# An antibody Fv against Bacteroides caccae serine acetyltransferase

The binder covers a surface of serine acetyltransferase made mostly of loops and short strands. Glycines and prolines leave its backbone accessible, hydrophobic side chains lie between them, and several lysines add positive charge. All structures and outcomes here are computed predictions, with no measured affinity behind them.

Target sequence: MKLNIDIPLNVCGYGLRIRHLSGGGGILLNARKIGNYCSFNSGVLLGNKDDNSKKPILGERVSFGPSAKAFGDIVIEDDVFVAPGAIVTKSVSKSQIVGGIPAKLLKNK

Starting Fv: VH: QVQLQESGPGLVKPSETLSLTCSVSGGSSSIYEWTWIRQPPGKGLEWVGYIFYGGFTDYNPSLKSRITISVAPSKNHFSLELTSMTAADTAVYYCARGSEESLLRLDYWGQGTLVTVSS VL: DIVMTQSPVSLPVTPGEPASISCNSSQSLLYDDVKLLPDWYLQKPGQSPKLMIYLYGDRFFGVPDRFSGSGSGTDFTLKISRVEAEDVGVYYCMQSLQLPYTFGPGTRVDIK

Computed backbone of the complex, before any changes:
């Protein structure tokens, strides 16, 4: 089975975790930087906006639920959880749980 | 403002390849998700797959490696290729779009095109 | 794959009365402490499907507030507080938790 996974390892810290790969759903992590111990589920897409200079920056221990997405020149700080299906278009402060379309604060950790 | 229209053959012989095109007019965006969904006559909907901007694709595993979804360089149309057609692939095929403006919700759908696989 | 089921298969309605459609998933749509609900689509006769309700029960742009989605875990409901004639069509629930996204078989709503 061919899995559609695009992870640019040169921008990822250690301890990267990929979940639910056997359930289908590809993963694209087109980010400027991904910190250590980040976790990504099936269907997660990180992408640039316009050009390659406008990519997300992820801090440490950021977790993306299934099918969540983030785009553009934004910073997702440490310990953020992006809830399933959320579309993140703006920077997220540390230790928040965000969700919805567009993603907004659901609660603090 | 955005309009989508499916085009392609209405009739395909068993074992041949279906090729459909979705033409797009109106607003454009650098962030998009182009999706194919099909509906067998009198039955429910099935998600076929999508192409995300930058060329990333993901497909329904039930259709395995029979699918290719692509976007024209002009970005004014995208296509579905489905190989080895059988009677089970007879359906109305819809294209749909999500964009930055819709926050990737599928807010525009084509009218659908019936594809019949005749033995 | 997550299997979605719906009941009833057909729902005759009287305008002005409430209506309720059930949807069930073969596995929980609860992810951690976040409750995902199915998306709901309406396909009116002769038309393509249109998104009504999504993610957490949010109504899509232009959808009247007489439509609401609820539920948790594996059991979900679409409610129409007062049915109108234009609400006729087939309603599909869809799970958006994991790929492939999967639809229920549909519930046909008709004026009786």
């Amino acid at each position: 089975m061919k899995l559609n996974i695009d992870i640019p390892l040169n921008v990822c810290g250690y301890g990267l975790r990929i979940r639910h790969l056997s359930g289908g759903g590809g993963i694209l992590l087109n980010a400027r930087k991904i910190g250590n111990y980040c976790s990504f589920n099936s269907g997660v897409l990180l992408g640039n906006k316009d050009d390659n200079s406008k990519k997300p920056i992820l801090g440490e221990r950021v977790s993306f639920g299934p099918s969540a997405k983030a785009f553009g020149d934004i910073v997702i700080e440490d310990d953020v959880f992006v809830a399933p299906g959320a579309i993140v278009t703006k920077s997220v402060s540390k230790s928040q749980i965000v969700g919805g379309i567009p993603a907004k604060l659901l609660k603090n950790k | 403002q955005v309009q989508l229209q499916e085009s392609g053959p209405g009739l395909v012989k068993p074992s041949e390849t279906l090729s459909l095109t979705c033409s797009v007019s109106g607003g454009s965006s650098s962030i998009y998700e182009w999706t194919w969904i099909r509906q067998p006559p009198g039955k429910g909907l099935e998600w076929v797959g999508y192409i995300f901007y930058g060329g990333f694709t993901d497909y329904n595993p039930s259709l395995k490696s029979r699918i290719t979804i692509s976007v024209a360089p002009s970005k004014n149309h995208f296509s579905l290729e489905l190989t080895s057609m059988t009677a089970a692939d007879t359906a109305v095929y819809y294209c749909a779009r999500g964009s930055e403006e819709s926050l990737l919700r599928l807010d525009y759908w084509g009218q659908g095109t019936l594809v019949t696989v005749s033995s | 794959d997550i299997v979605m089921t719906q009941s009833p298969v057909s729902l005759p309605v009287t305008p002005g009365e409430p209506a309720s459609i059930s949807c069930n998933s073969s596995q929980s749509l609860l992810y951690d402490d976040v409750k995902l609900l199915p998306d709901w689509y309406l396909q009116k006769p002769g038309q393509s499907p249109k998104l009504m309700i999504y993610l957490y029960g949010d109504r899509f742009f232009g959808v009247p507030d007489r439509f609401s989605g609820s539920g948790s875990g594996t059991d979900f409901t679409l409610k129409i507080s007062r049915v109108e004639a234009e609400d006729v069509g087939v309603y599909y629930c869809m799970q958006s938790l994991q790929l492939p996204y999967t639809f229920g078989p549909g519930t046909r709503v008709d004026i009786k």

Binder residues are labelled HC (heavy chain) or LC (light chain), and unlabelled residues belong to the target. Numbering runs sequentially along each chain. Each candidate is built on, and compared with, the best design so far.

## The HC CDR2 patch and the LC loops

The first candidate, HC T57S and D58G with LC Y101I, scores far below the starting design. Originally, HC Thr57 hydrogen-bonds through its backbone to Asn4, HC Asp58 to the backbone of Gly26, and LC Tyr101 to Ser67. The variant cannot be placed reliably, perhaps because glycine and isoleucine cannot supply those side-chain bonds.

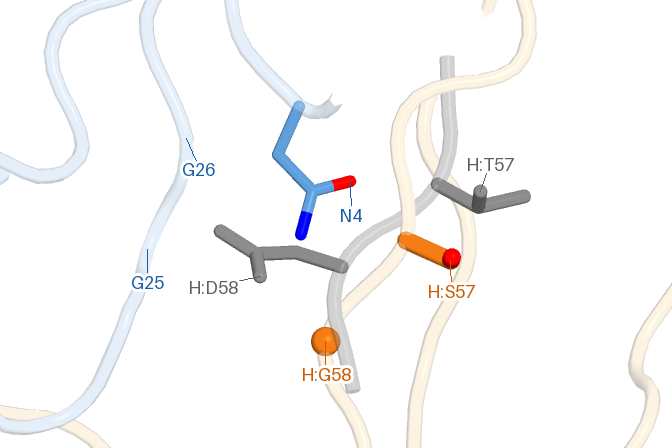
HC T57S and D58G near Asn4, Gly25 and Gly26, with old side chains gray, new ones orange and target residues blue. Each close-up shows one of several predicted models, with close polar atoms joined by dashes; the text follows the consensus of the predictions, so the two can differ.

HC L104F with LC Y31F and Y56F is predicted to be very damaging, leaving no dependable model. Phenylalanine lacks the hydroxyls that plausibly link LC Tyr31 to Asn41 and LC Tyr56 to the Pro84 backbone. It also adds bulk where HC Leu104 meets Lys69 and Phe71.

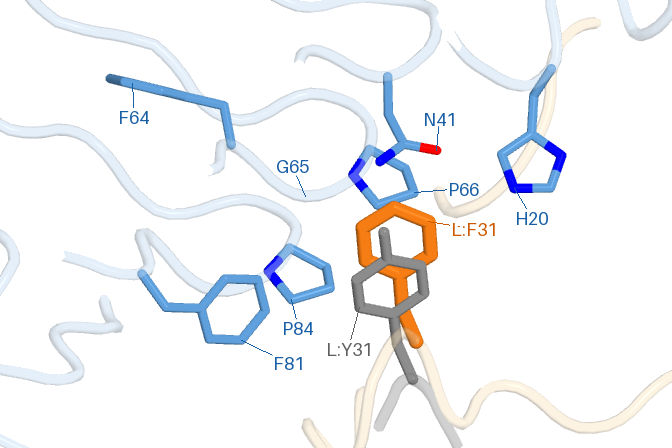
LC Y31F overlaid on the earlier pose, near Asn41, Pro66, Phe81 and Pro84.

HC F56Y and L103F with LC L55Y score far lower, with no settled placement. HC Phe56 lies against Ile27, Leu28 and Leu45, while both leucines touch Ile101. Each replacement is larger and may crowd these contacts.

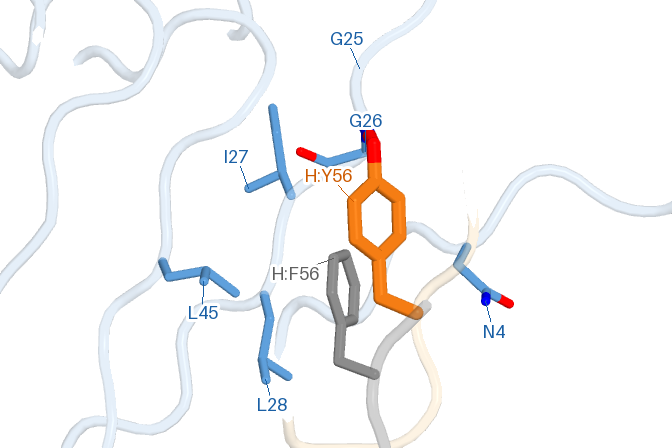
HC F56Y beside Asn4, Ile27, Leu28 and Leu45.

Combining LC V34P, L36Y and L99Y is predicted to be highly damaging, and the binding geometry becomes uncertain. LC Val34 rests on Ala83 and Pro84, LC Leu36 grazes Pro84, and LC Leu99 meets Gly25. Proline could distort the loop, and the tyrosines may lack room.

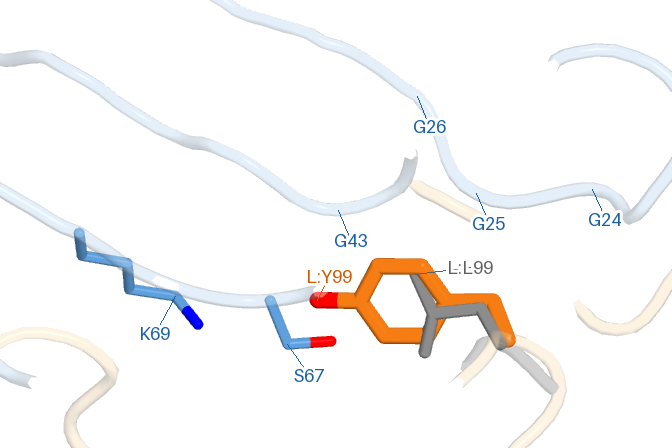
LC L99Y overlaid on the earlier pose, near Gly25, Gly43 and Ser67.

LC Q98H alone scores far below the starting design. The glutamine has no stable contact to lose, so the contacts do not explain why the variant cannot be placed reliably.

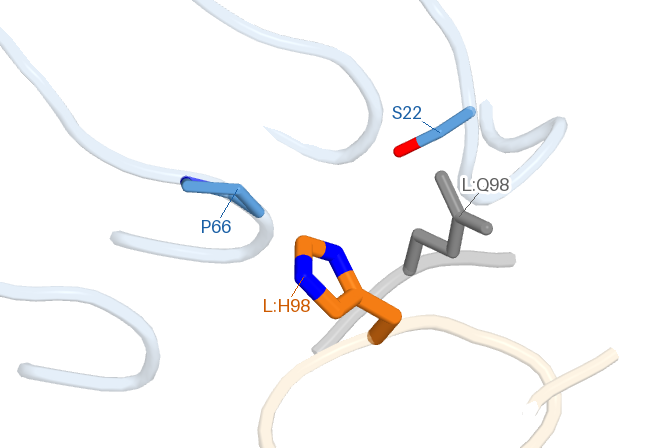
LC Q98H near Ser22 and Pro66.

HC E33R with LC Y31I and P100L also lands far below, with an unresolved binding mode. HC Glu33 only brushes Lys69, and LC Pro100 only brushes Gly23. Arginine may repel that lysine, while isoleucine gives up the ring that LC Tyr31 spreads over Pro66, Phe81 and Pro84.

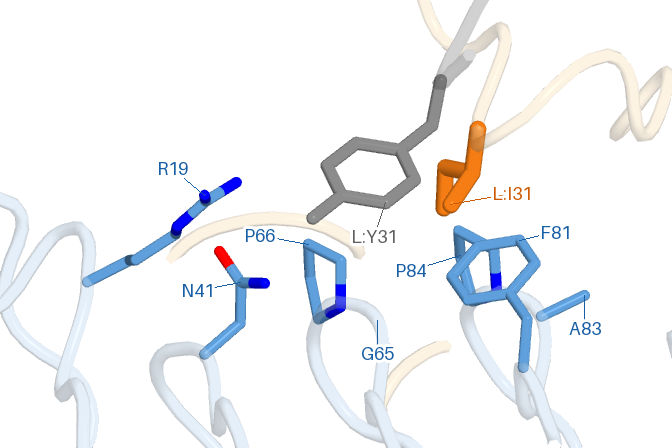
LC Y31I overlaid on the earlier pose, near Asn41, Pro66, Phe81 and Pro84.

## Around Pro84 and Pro66

HC D58N with LC L36N and L55I is predicted to be advantageous and becomes the best design so far. LC Asn36 hydrogen-bonds to the Pro84 backbone, which leucine only grazed. HC Asn58 keeps the bond to Gly26, and LC Ile55 stays against Gly100 and Ile101 but leaves Gly85. The new polar contact is a plausible contributor, though no mutation is isolated.

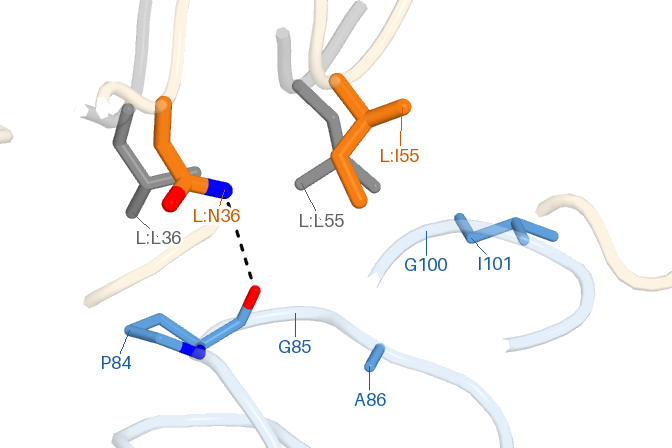
LC L55I and L36N near Pro84, Gly85, Gly100 and Ile101.

On this background, LC Q98H scores above the best design so far and is carried forward. Histidine lies against Pro66, whereas glutamine touched Gly23. LC Tyr101 regains its bond to Ser67, while HC Asn58 loses its bond to Gly26. Ring-to-proline contact may help, but the earlier result shows that this mutation depends on context.

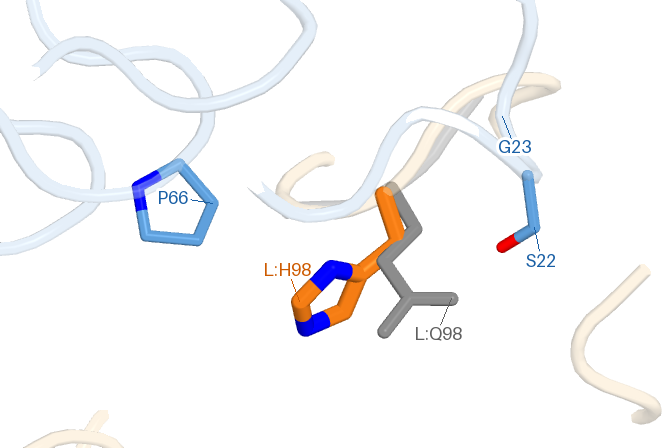
LC Q98H beside Ser22, Gly23 and Pro66.

HC I31L and G55E with LC Y31W score far below the best design so far. Neither original HC residue holds a steady contact, while LC Tyr31 bonds to Asn41 and covers Pro66, Phe81 and Pro84. No trustworthy model emerges to show which mutation is responsible.

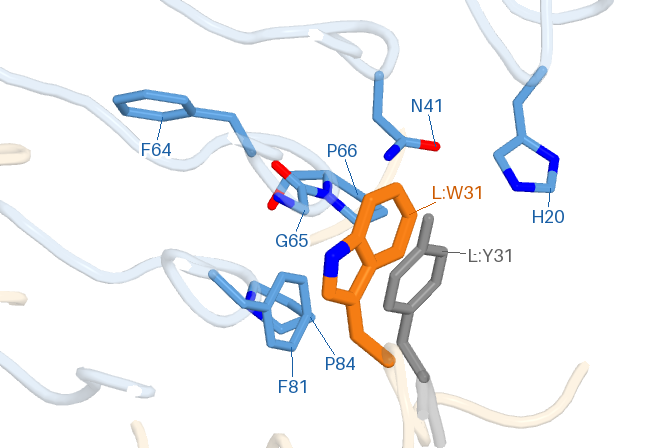
LC Y31W overlaid on the earlier pose, near His20, Asn41, Phe81 and Pro84.

## The Leu45 and Ile101 patches

HC Y50V and F56V with LC Y56S are predicted to be severely damaging, and the placement is unreliable. Both HC rings touch Leu45, and LC Tyr56 lies along Gly99 and Gly100, bonding to the latter's backbone. Smaller side chains probably leave these surfaces uncovered.

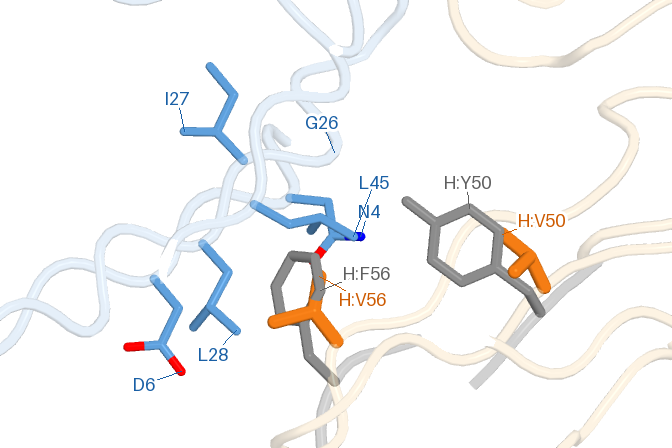
HC F56V and Y50V overlaid on the earlier pose, near Ile27, Leu28 and Leu45.

HC E100L and L103G with LC I55L are predicted to be tolerated, scoring about level, and are not kept. HC Leu100 trades a salt bridge with Lys49 for nonpolar contact with Lys49 and Phe71. HC Gly103 gives up the leucine's hold on Ile87, Thr89 and Pro102, but HC Leu104 gains Lys69, Phe71 and Ile87, possibly compensating. LC Leu55 matches the isoleucine's contacts.

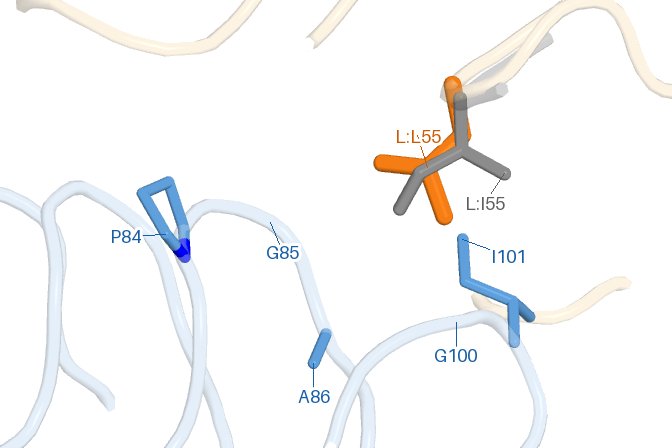
LC I55L beside Gly85, Gly100 and Ile101.

HC L104E with LC D32R and Y56T scores far lower, without a credible bound arrangement. The mutations put a charge where HC Leu104 touches Ile101, reverse one beside Phe81, and remove the ring along Gly99 and Gly100. Any of these could be costly.

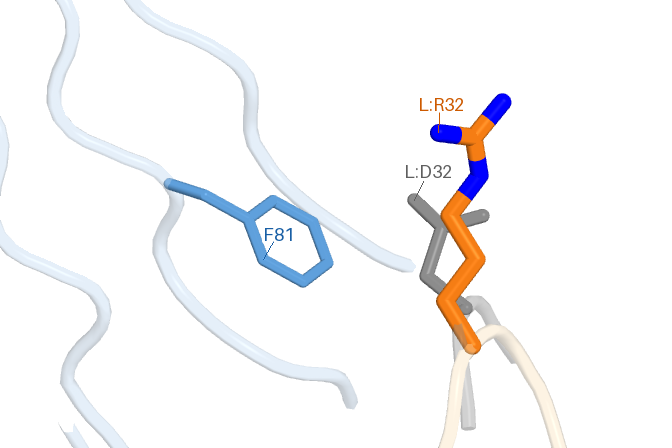
LC D32R overlaid on the earlier pose, beside Phe81.

LC N36H, I55L and L99P together are predicted to be strongly damaging. LC His36 loses the bond to the Pro84 backbone, and LC Leu55 has no steady contact this time. LC Pro99 settles against Gly25 and Gly43, which leucine only skimmed. Since I55L appeared in a tolerated candidate, its accompanying mutations are the likelier cause.

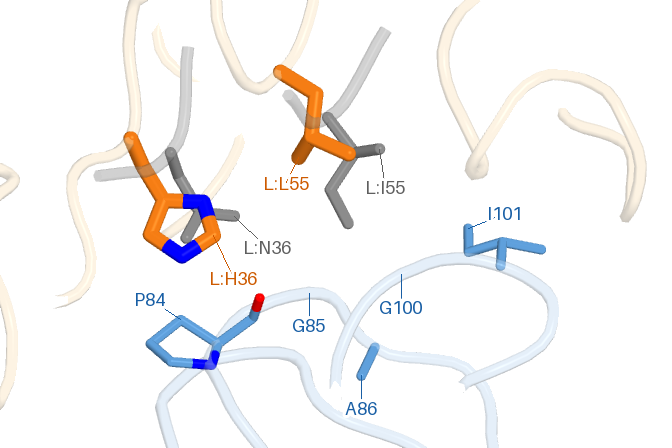
LC I55L and N36H near Pro84, Gly85, Gly100 and Ile101.

## The Phe81 patch and the HC loops

HC I31L and Y53T with LC Y31W score above the best design so far and replace it. LC Trp31 loses the hydrogen bond to Asn41 but still touches it, covers Pro66, Phe81 and Pro84, and reaches His20. HC Leu31 gains Phe71. HC Thr53 keeps Asn48 but gives up the tyrosine's contacts with Asp50 and Asp51. The earlier candidate with I31L and Y31W had G55E in place of Y53T, suggesting that HC Glu55 is harmful, HC Thr53 is helpful, or both.

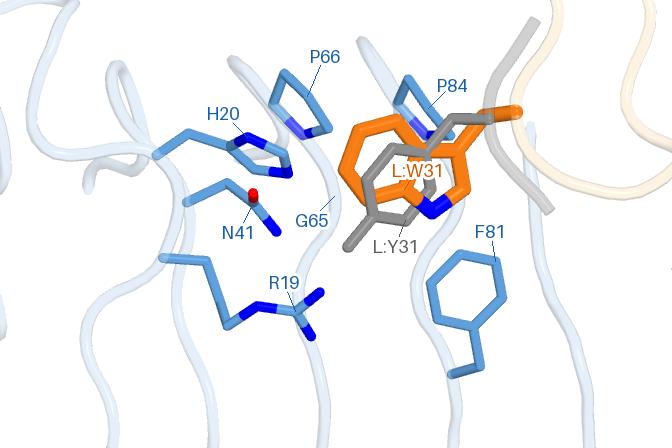
LC Y31W among His20, Asn41, Pro66, Phe81 and Pro84.

Reverting LC W31Y, N36L and H98Q is predicted to be very damaging, leaving the placement in doubt. The tryptophan's reach to His20, the asparagine's bond to Pro84 and the histidine's contact with Pro66 probably matter as a group.

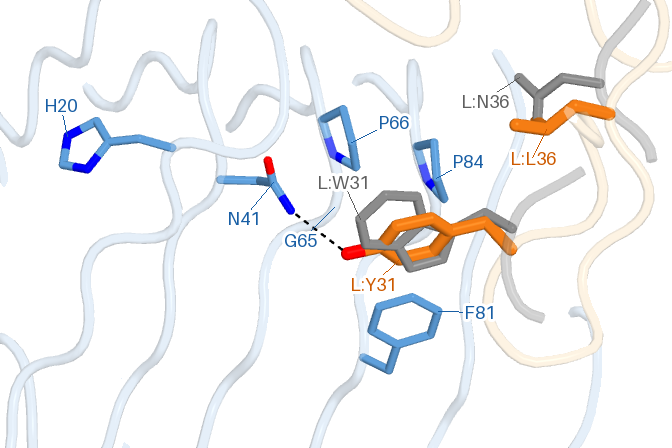
LC W31Y and N36L near His20, Pro66, Phe81 and Pro84.

HC L103S alone scores below the best design so far. Leucine rests against Ile101 and Pro102, whereas serine merely grazes Ile87 and Ile101. Lost hydrophobic contact seems to outweigh new hydrogen bonds elsewhere. Glycine was tolerated here, but on an earlier design and alongside possibly compensating mutations.

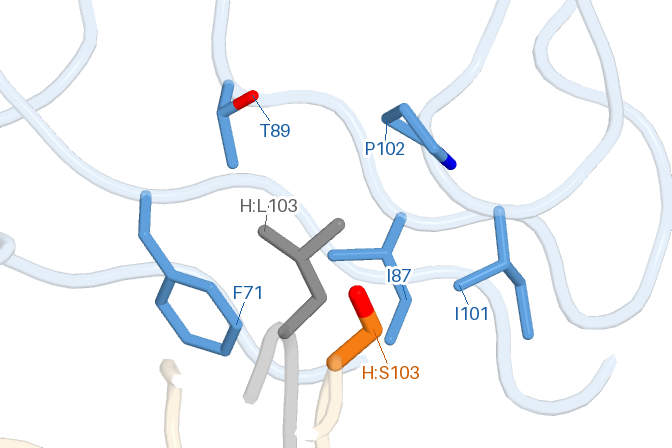
HC L103S near Ile87, Ile101 and Pro102.

HC S30N, T53E and F56P score far lower, with no reliable model of the complex. HC Ser30 and Thr53 both meet Asn48, and glutamate might be repelled by nearby Asp50. Proline removes the ring that spans Ile27, Leu28 and Leu45 and may bend the loop.

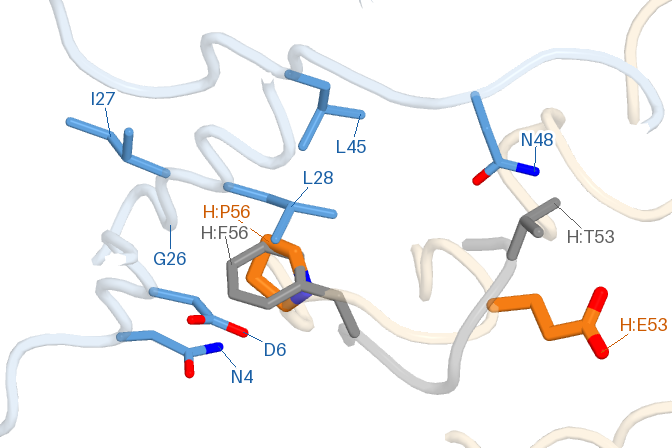
HC F56P and T53E near Ile27, Leu28, Leu45 and Asn48.

HC N58D with LC W31Y and I55L is predicted to be highly damaging, and the binder shifts on the target. HC Asp58 bonds to the Gly26 backbone instead of Asn4. LC Tyr31 regains its bond to Asn41 but loses His20, and LC Leu55 keeps only Gly100. HC Tyr50 also leaves Leu45, and HC Phe52 leaves Leu28, so the restored bonds apparently cannot offset the lost surface contact.

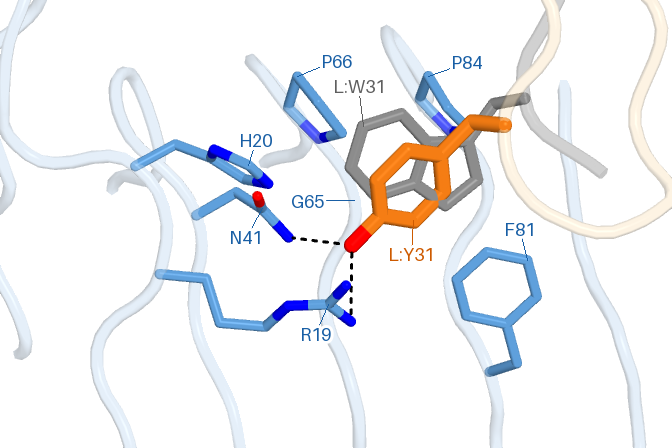
LC W31Y beside His20, Asn41, Pro66, Phe81 and Pro84.

## The whole interface

The best design overall carries HC I31L, Y53T and D58N with LC Y31W, L36N, L55I and Q98H. It scores far above the start, and its interface is predicted with confidence.

Final Fv: VH: QVQLQESGPGLVKPSETLSLTCSVSGGSSSLYEWTWIRQPPGKGLEWVGYIFTGGFTNYNPSLKSRITISVAPSKNHFSLELTSMTAADTAVYYCARGSEESLLRLDYWGQGTLVTVSS VL: DIVMTQSPVSLPVTPGEPASISCNSSQSLLWDDVKNLPDWYLQKPGQSPKLMIYIYGDRFFGVPDRFSGSGSGTDFTLKISRVEAEDVGVYYCMQSLHLPYTFGPGTRVDIK

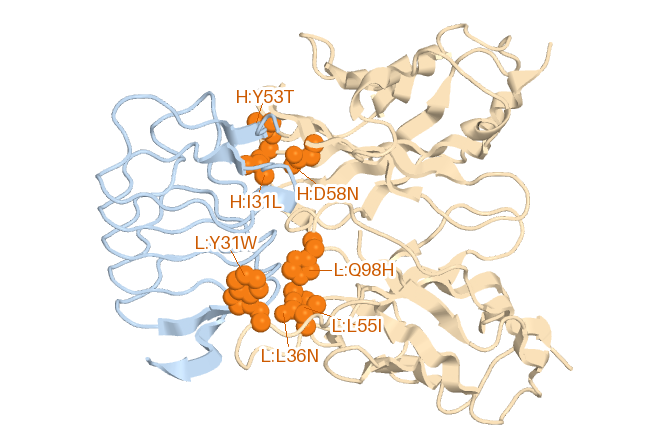
The final complex, with the target pale blue, the binder pale orange and mutated side chains as orange spheres.

The predictions favor aromatic cover on this target's shallow patches: HC Tyr50, Phe52 and Phe56 around Leu28 and Leu45, LC Trp31 over Pro66, Phe81 and Pro84, and LC Tyr56 along Gly99 and Gly100. LC His98 helps beside Pro66 in the right context. Aliphatic side chains suit the rest, with HC Leu103 and LC Ile55 at Ile101, and HC Leu31 and Leu104 at Phe71.

The favored polar contacts are LC Asn36 to the Pro84 backbone, HC Asn58 to Asn4, LC Tyr101 to Ser67, and the untested salt bridge from LC Asp33 to Lys107. The predictions argue against shrinking the key rings, placing serine at HC 103, and introducing charges or prolines at the contact patches. Most of that evidence comes from combined mutations, so individual preferences remain inferences.